# Fitting a nanobody to the tail of an acylphosphatase

One step from the end of the target's chain sits a leucine, a greasy side chain in a tail otherwise rich in charges. The target is an acylphosphatase from an unclassified Helicobacter, possibly just one domain of it, and the binder is a 121-residue nanobody. Every structure and outcome here is an in silico prediction, with nothing measured.

Target: MTYHILATGKVQGVGFRNMTERLAKLLNLKGTVQNLENGQVEIYINADEKDLESLKASLFEGNSKSRLDKLDCKVIDDIDFEDFVVLR

Starting nanobody: QVQLVESGGGLVQAGGSLRLSCTASGYSVSSLDVAWYRQAPGKERELVAAIFNSNSKAYADSVKGRFTISRDNTKNTVSLQMDSLKPEDTAVYYCNAHIQRRSGDGGSSFWGQGTQVTVSS

A model of the two together, with the target as the first chain:
């Protein structure tokens, strides 16, 4: 499945995208992560439900600098990603 | 700053082909991640295809095998070749680009103004 995820909180300028990349690669997931102009982080991810829940839990644990307040996740029509890419 | 201009849209019969182009100025397309999105009336904008500066690609399953994204560094363009077009491909198509590092801006993406694609049965 492909999930579209919007992360809200203190998520830009705090290593959140790099953390997301590390977690995605650990779980062997493909997709993208990028900062949006409104201050959110946008994630597209190919995952099953089990891996999605693992990713979400780890993102909420966060790093020493981030604070994740909310993840808005929805299933979208599948997108075939070849790799996990951080959009900088 | 990056400016993007889409071209190549139009009216075509089902089964036909169009080639969309996104021409960048102010930055080299070889250093950009470029994506095509589309938005049909009453629908949310959706990702159609992307080509990343690593040359890795993404395609929505609905277009995979019919659409091909490519980059031409000499013309500073990213193109979307759309074959076997269907009425459900009717939408405004937008190109979007990300540059590697943005300081002080909050966001890191740039959008074109869009080009209409209409596929008649």
């Amino acid at each position: 499945m492909t999930y579209h995820i919007l992360a809200t909180g203190k998520v830009q300028g705090v290593g959140f995208r790099n953390m997301t990349e590390r977690l995605a690669k650990l779980l062997n997931l493909k997709g993208t992560v990028q900062n949006l102009e409104n201050g959110q982080v946008e994630i597209y991810i190919n995952a099953d439900e089990k891996d999605l829940e693992s990713l979400k839990a780890s993102l909420f644990e966060g790093n020493s600098k981030s604070r994740l307040d909310k993840l808005d996740c929805k299933v979208i029509d599948d997108i075939d990603f070849e790799d996990f890419v951080v959009l900088r | 700053q990056v400016q993007l201009v889409e071209s190549g849209g139009g009216l075509v019969q089902a089964g036909g082909s169009l080639r969309l182009s996104c021409t960048a100025s102010g930055y080299s397309v070889s250093s950009l991640d470029v994506a095509w999105y589309r938005q049909a009336p009453g629908k949310e904008r959706e990702l159609v295809a992307a080509i990343f500066n690593s040359n890795s690609k993404a395609y929505a399953d609905s277009v995979k095998g019919r659409f091909t994204i490519s980059r031409d560094n000499t013309k500073n363009t990213v193109s979307l070749q759309m074959d076997s077009l269907k009425p459900e491909d009717t939408a405004v198509y937008y190109c979007n680009a990300h540059i590697q590092r943005r300081s002080g801006d909050g966001g890191s993406s740039f959008w074109g103004q869009g080009t209409q694609v209409t596929v008649s049965s």

Numbering runs sequentially along each chain and follows no antibody scheme.

That leucine is the target's L87, and the binder's D33, F52 and H98 all start against it. Nearby, binder residues 57, 59 and 61 pair backbones with the target's E82, D80 and D78. Each trial mutates the best design so far, and only improvements are carried forward.

## Trial 1: S to R at position 31, H to R at position 98

The binder's S31, in CDR1, has no steady contact, while H98 in CDR3 hydrogen-bonds to target Q34 and rests against Q34 and L87. Compared with the starting design, the double mutant shows a predicted loss of affinity. No reliable pose emerges. Arginine may fit poorly in the histidine's place, but either mutation could be responsible.

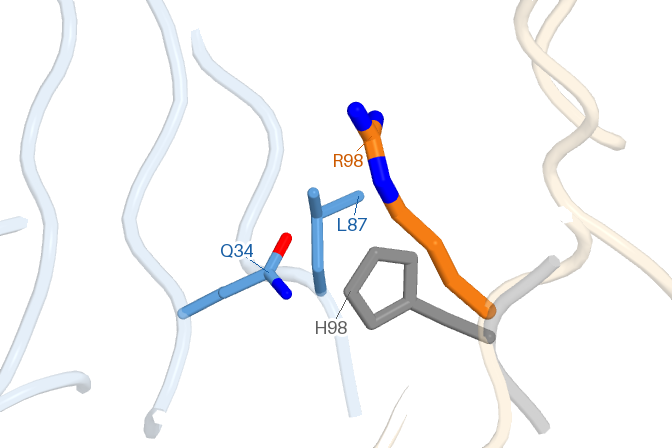
H to R at position 98 beside target Q34 and L87, with the old side chain gray, the new one orange and target residues blue. The close-ups each come from a single predicted structure, whose polar contacts are dashed; the text goes by what most predictions agree on, which may be fewer bonds.

## Trial 2: S to R at position 56

S56, in the binder's CDR2, only brushes target E82, D83 and V85. With arginine in place, the target is predicted to be engaged less well, and the pose becomes uncertain. A positive charge looks attractive beside two acids, but the long side chain may lack room.

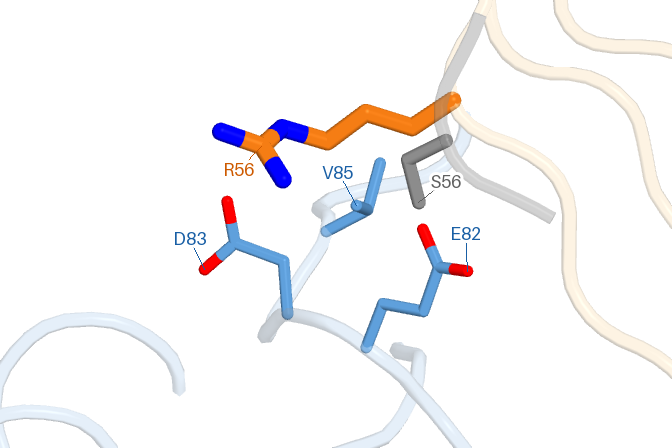
S to R at position 56, with target E82, D83 and V85.

## Trial 3: N to S at position 53

The binder's N53, also in CDR2, makes no lasting contact. Serine goes in, and predicted affinity is roughly maintained. The complex cannot be placed with confidence, so that tie is doubtful, and the starting design stays.

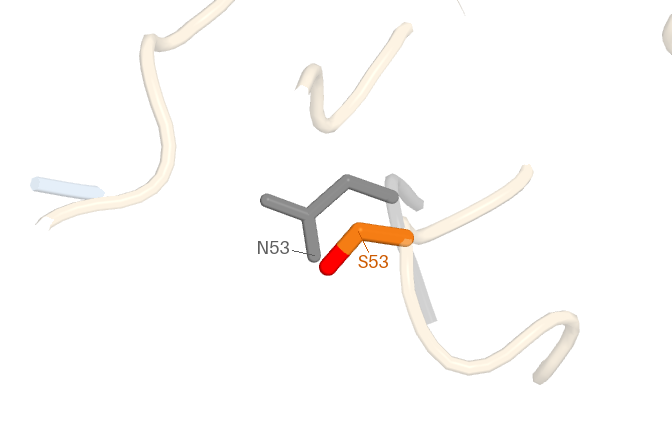
N to S at position 53, with no target residue close enough to draw.

## Trial 4: F to Y at position 52

F52, in the binder's CDR2, lies on a patch formed by target T32, V85 and L87. What tyrosine produces is tighter predicted binding, making this the best design so far. Y52 covers the same residues. Its ring preserves the packing, and its hydroxyl may suit the patch's polar edge, though no new hydrogen bond appears.

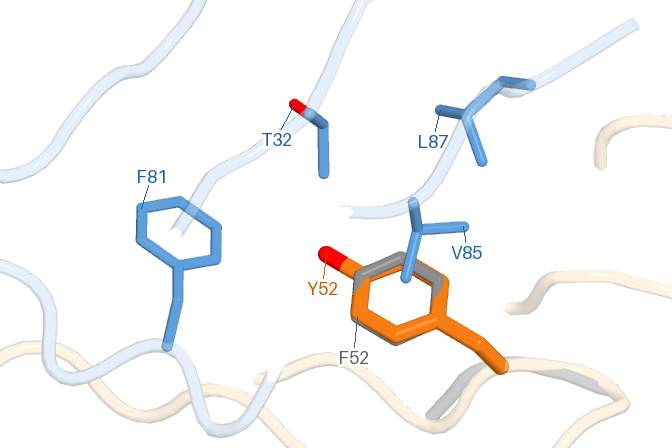
F to Y at position 52, with target T32, F81, V85 and L87.

## Trial 5: S to N at position 56

The binder's S56 sits at the fringe of target E82, D83 and V85. The computed outcome of asparagine here is a large loss, with no dependable pose. Even a modest, neutral enlargement fails, which points toward size more than charge.

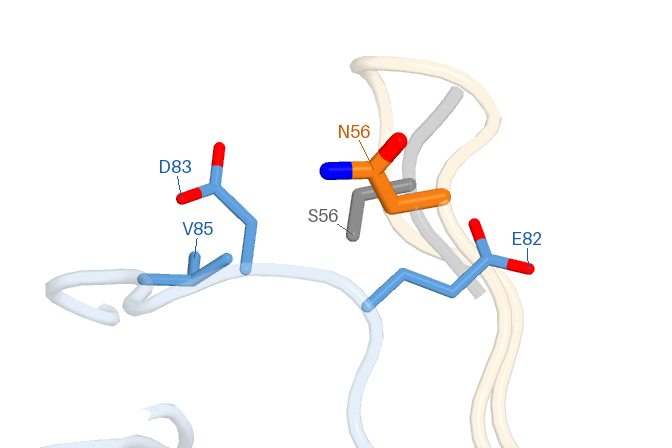
S to N at position 56, near target E82, D83 and V85.

## Trial 6: Y to L at position 52

The binder's Y52 rests on target T32, V85 and L87. Against the best design so far, the leucine variant shows a steep drop in predicted affinity. Its placement is unresolved. Leucine is hydrophobic, but it probably cannot replace the broad, flat face of a ring.

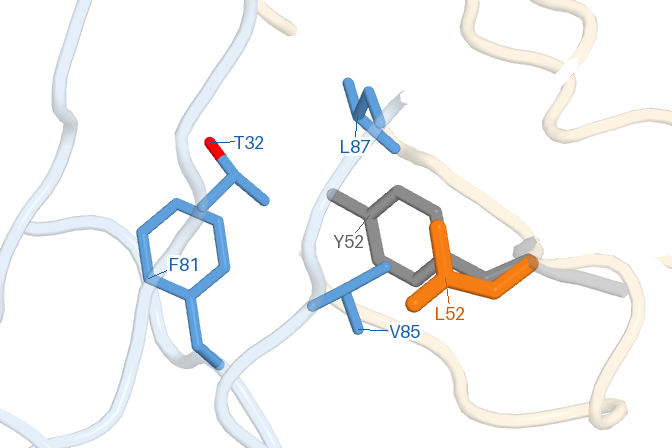
Y to L at position 52, laid onto the earlier design's pose, with target T32, F81, V85 and L87.

## Trial 7: S to M at position 56

Methionine replaces the binder serine that grazes target E82, D83 and V85. With it in place, modelled engagement is far worse, and the pose is again unreliable. Charged, polar and hydrophobic replacements have all failed, suggesting that this spot needs something small.

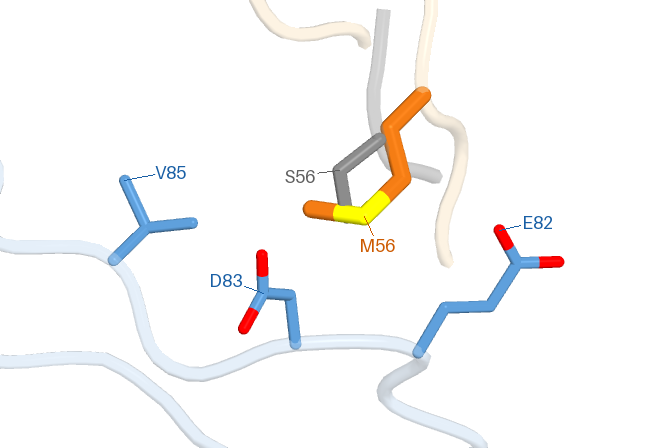
S to M at position 56, alongside target E82, D83 and V85.

## Trial 8: Q to E at position 100

Q100, in the binder's CDR3, makes only glancing contact with R88, the target's last residue. Glutamate goes in, predicted affinity improves, and the mutation is kept. E100 now lies against R88. It has nearly the shape of glutamine, so attraction to the positive arginine is the likely advantage.

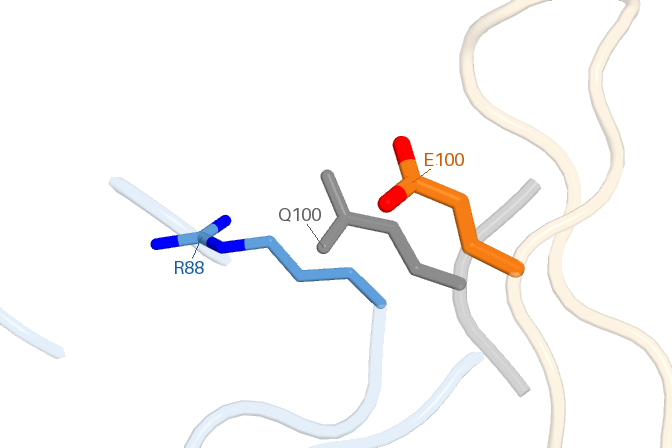
Q to E at position 100, with target R88.

## Trial 9: Y to Q at position 52

The binder's Y52 covers target T32, V85 and L87. Glutamine produces much weaker predicted binding and no trustworthy pose. A flexible polar chain is presumably poor cover for valine and leucine.

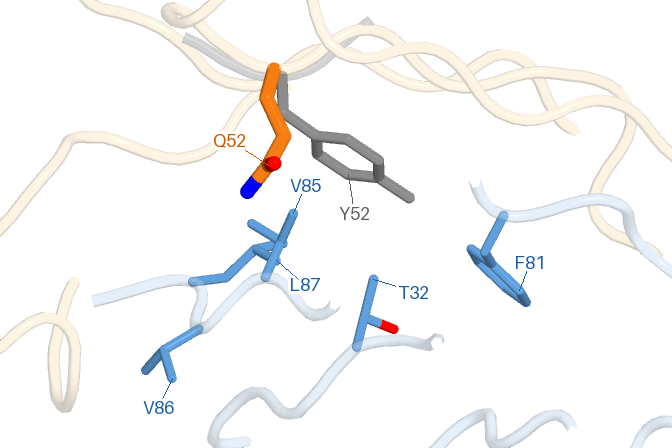
Y to Q at position 52, laid onto the earlier design's pose, with target T32, F81, V85, V86 and L87.

## Trial 10: S to A at position 28, Y to L at position 59

The binder's S28, in CDR1, has no stable contact, and Y59 in CDR2 pairs backbones with target D80. The pair's computed outcome is an improvement, so both are carried forward.

A28 still has no steady partner, and L59 keeps the backbone bond, which needs no particular side chain. The differences appear in CDR3. H98 leaves target L87, settles against Q34 and hydrogen-bonds to the backbone of N35, while E100 gains a salt bridge with target R17. These shifts may explain the gain, but neither mutation can be credited alone.

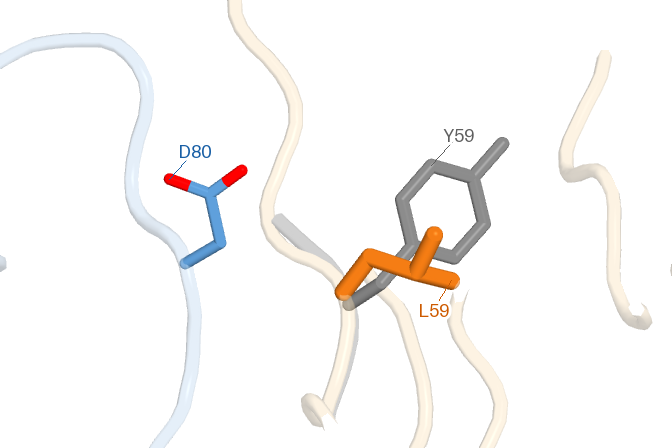
Y to L at position 59, with target D80.

## Trial 11: N to S at position 55, S to G at position 103

The binder's N55, in CDR2, skims target E82, and S103 in CDR3 has no regular partner. Compared with the best design so far, this variant loses predicted affinity. S55 still skims E82 and G103 just reaches target G13, but binder G106 loses its backbone bond with target E37. The added glycine may loosen the loop, though its effect is not isolated.

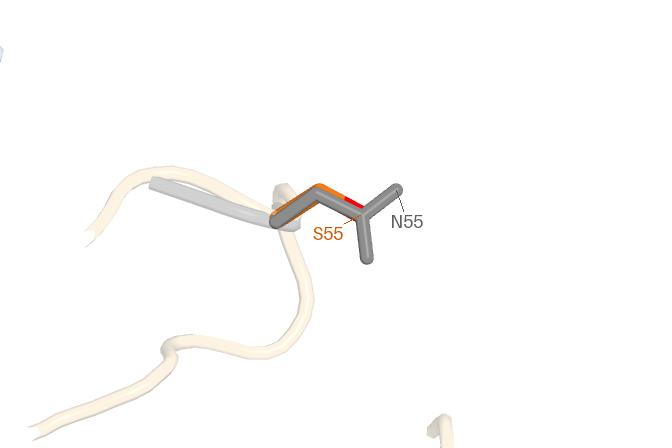
N to S at position 55, with no target residue near enough to show.

## Trial 12: S to N at position 54

S54, in the binder's CDR2, lightly touches target V85. With asparagine in place, predicted engagement is worse. N54 brushes both D83 and V85. Binder H98 moves from target Q34 and N35 to L87 and R88, and G106 loses its hydrogen bond to target Q12. The extra bulk may nudge the whole nanobody at CDR3's expense.

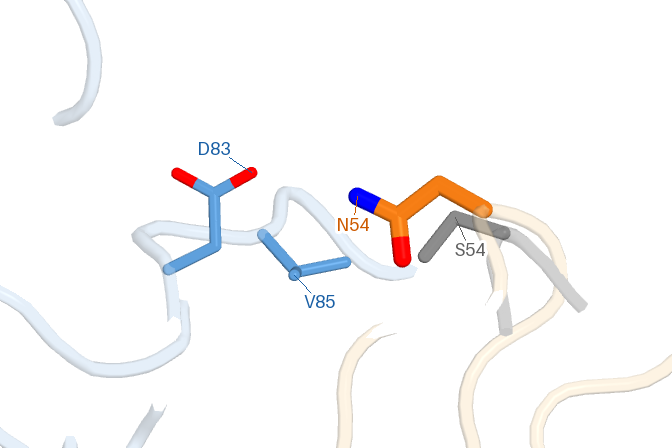
S to N at position 54, with target D83 and V85.

## Trial 13: I to R at position 99, G to V at position 107

In the binder's CDR3, I99 grazes target R88 and G107 grazes E37. Both are replaced, and predicted affinity holds about level, so neither mutation is kept.

R99 finds no steady contact, while V107 nestles against target N35 and L36, and binder S109 against E37. However, H98 loses its bond to target N35, and G106 its bonds to Q12 and E37. New packing seems to offset lost hydrogen bonds.

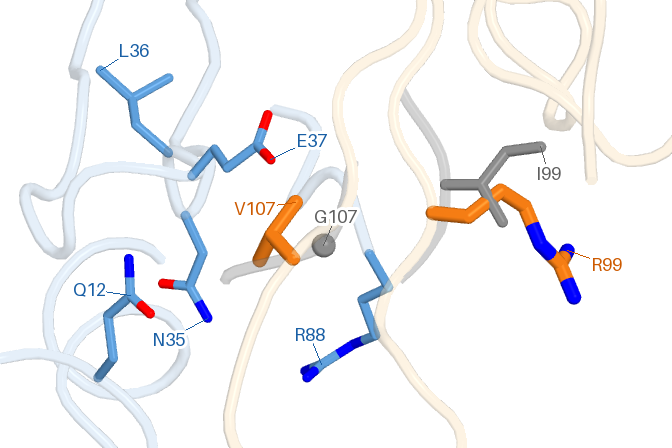
G to V at position 107 and I to R at position 99, with target Q12, N35, L36, E37 and R88.

## Trial 14: G to V at position 107, S to T at position 109

The binder's G107 barely reaches target E37, to which S109 makes a hydrogen bond involving the backbone. The pair produces essentially unaltered predicted binding and is set aside.

V107 again meets target N35 and L36, and T109 keeps the E37 bond while adding packing. Elsewhere, binder L47 loses its contact with target F81, H98 its bond to N35, and E100 its backbone bond with R88. This looks like another even trade.

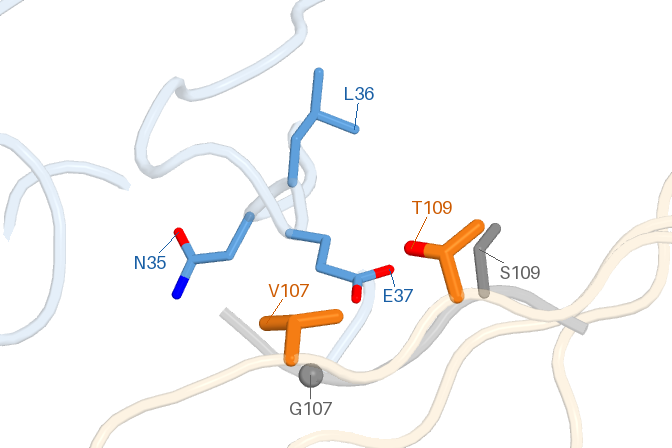
G to V at position 107 and S to T at position 109, with target N35, L36 and E37.

## Trial 15: Y to I at position 52

The binder's Y52 spans target T32, V85 and L87. The modelled outcome of isoleucine is a large loss, with no convincing pose. As with leucine, a branched hydrophobic chain seems no substitute for the ring.

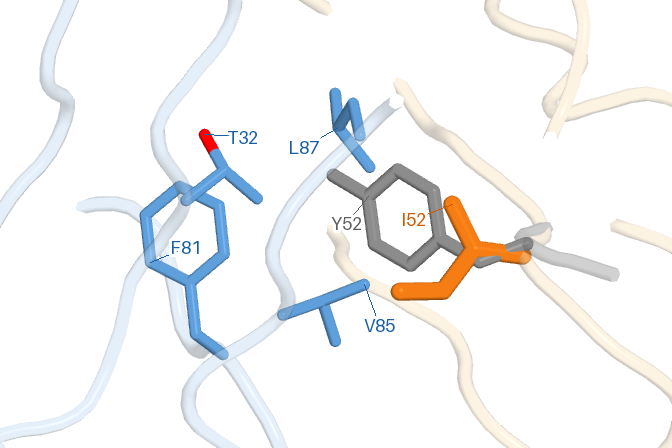
Y to I at position 52, laid onto the earlier design's pose, with target T32, F81, V85 and L87.

## Trial 16: D to T at position 33, Y to Q at position 52

The binder's D33, in CDR1, leans on target L87, which Y52 also covers along with T32 and V85. Relative to the best design so far, the double mutant loses much of its predicted affinity. Its pose is uncertain. Q52 already failed alone, so this says little about T33 except that it offers no rescue.

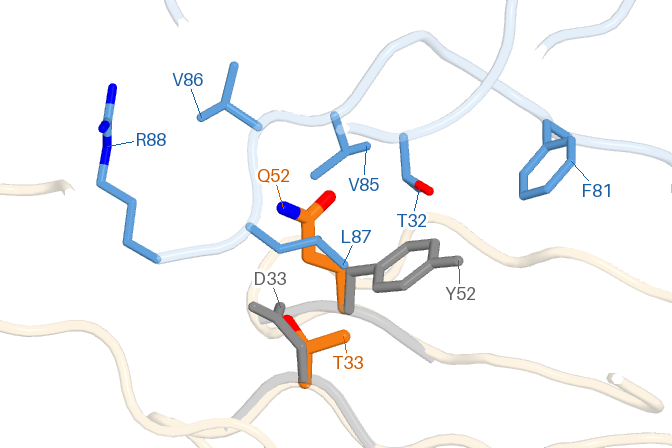
Y to Q at position 52 and D to T at position 33, laid onto the earlier design's pose, with target T32, F81, V85, V86, L87 and R88.

## Trial 17: S to N at position 108

S108, in the binder's CDR3, just touches target E37. With asparagine there, the target is predicted to be held less well. N108 has no steady contact, and binder G106 loses its backbone bond with E37, perhaps because the loop shifts.

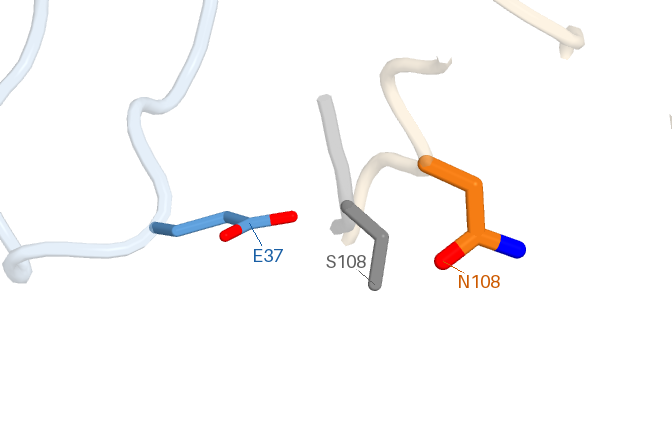
S to N at position 108, with target E37.

## Trial 18: I to R at position 99

The binder's I99 is in slight contact with target R88. Arginine goes in alone this time, and predicted affinity worsens. R99 has no lasting partner, and binder G106 loses its bond with target E37. Repulsion from R88 may contribute, and the result suggests that V107 was compensating in trial 13.

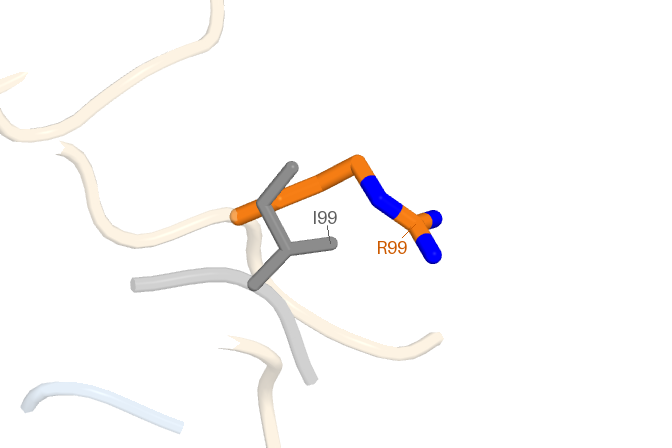
I to R at position 99, with the old binder laid onto the new pose and no target residue close enough to draw.

## Trial 19: Y to W at position 52, S to R at position 109

The binder's Y52 sits on target T32, V85 and L87, and S109 hydrogen-bonds to E37. Together these mutations produce far weaker predicted binding.

W52 covers the same patch. R109 trades E37 for a hydrogen bond to target Q34 and a salt bridge with E42. Binder H98 also bonds to Q34, while L47 loses target F81. The contacts don't explain so large a drop, and either bulky residue could be the cause.

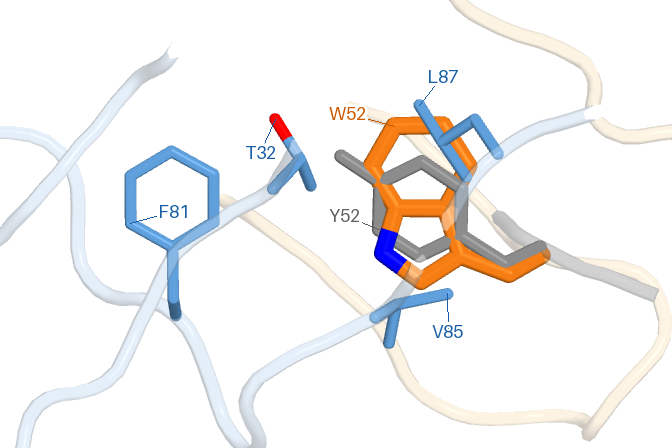
Y to W at position 52, with target T32, F81, V85 and L87.

## What this target wants

The best design overall comes from trial 10. It carries A28, Y52, L59 and E100, has a confidently modelled interface, and is predicted to bind far better than the start.

Final nanobody: QVQLVESGGGLVQAGGSLRLSCTASGYAVSSLDVAWYRQAPGKERELVAAIYNSNSKALADSVKGRFTISRDNTKNTVSLQMDSLKPEDTAVYYCNAHIERRSGDGGSSFWGQGTQVTVSS

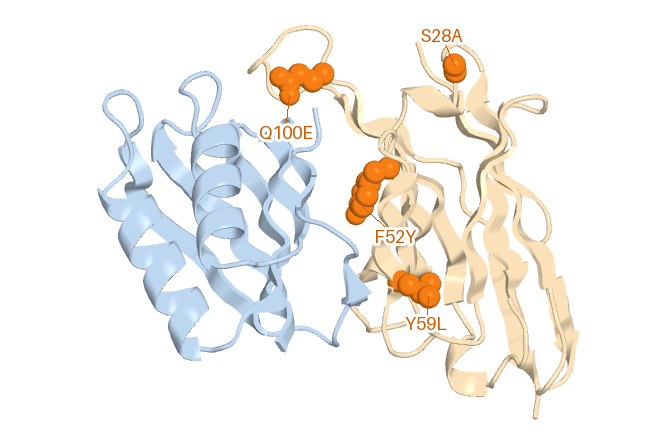
The final complex, target pale blue and binder pale orange, with side chains that differ from the start as orange spheres.

The predictions favor an aromatic ring at binder position 52 over target T32, V85 and L87, with tyrosine ahead of phenylalanine. They also favor glutamate at 100, within reach of target R17 and R88.

Around these, binder residues 57, 59 and 61 pair backbones with the target's acidic stretch, and leucine serves at 59. The binder's L47 covers target I79 and F81, while E44 and K64 form salt bridges with target K74 and D80. In CDR3, H98 meets target Q34 and N35, and the small G106 and S109 hold E37, with G106 also reaching Q12.

The predictions argue against leucine, isoleucine or glutamine at 52, larger residues at 56, asparagine at 54 or 108, and arginine at 99. Extra contacts alone are no guide, since here they often come at the price of existing hydrogen bonds.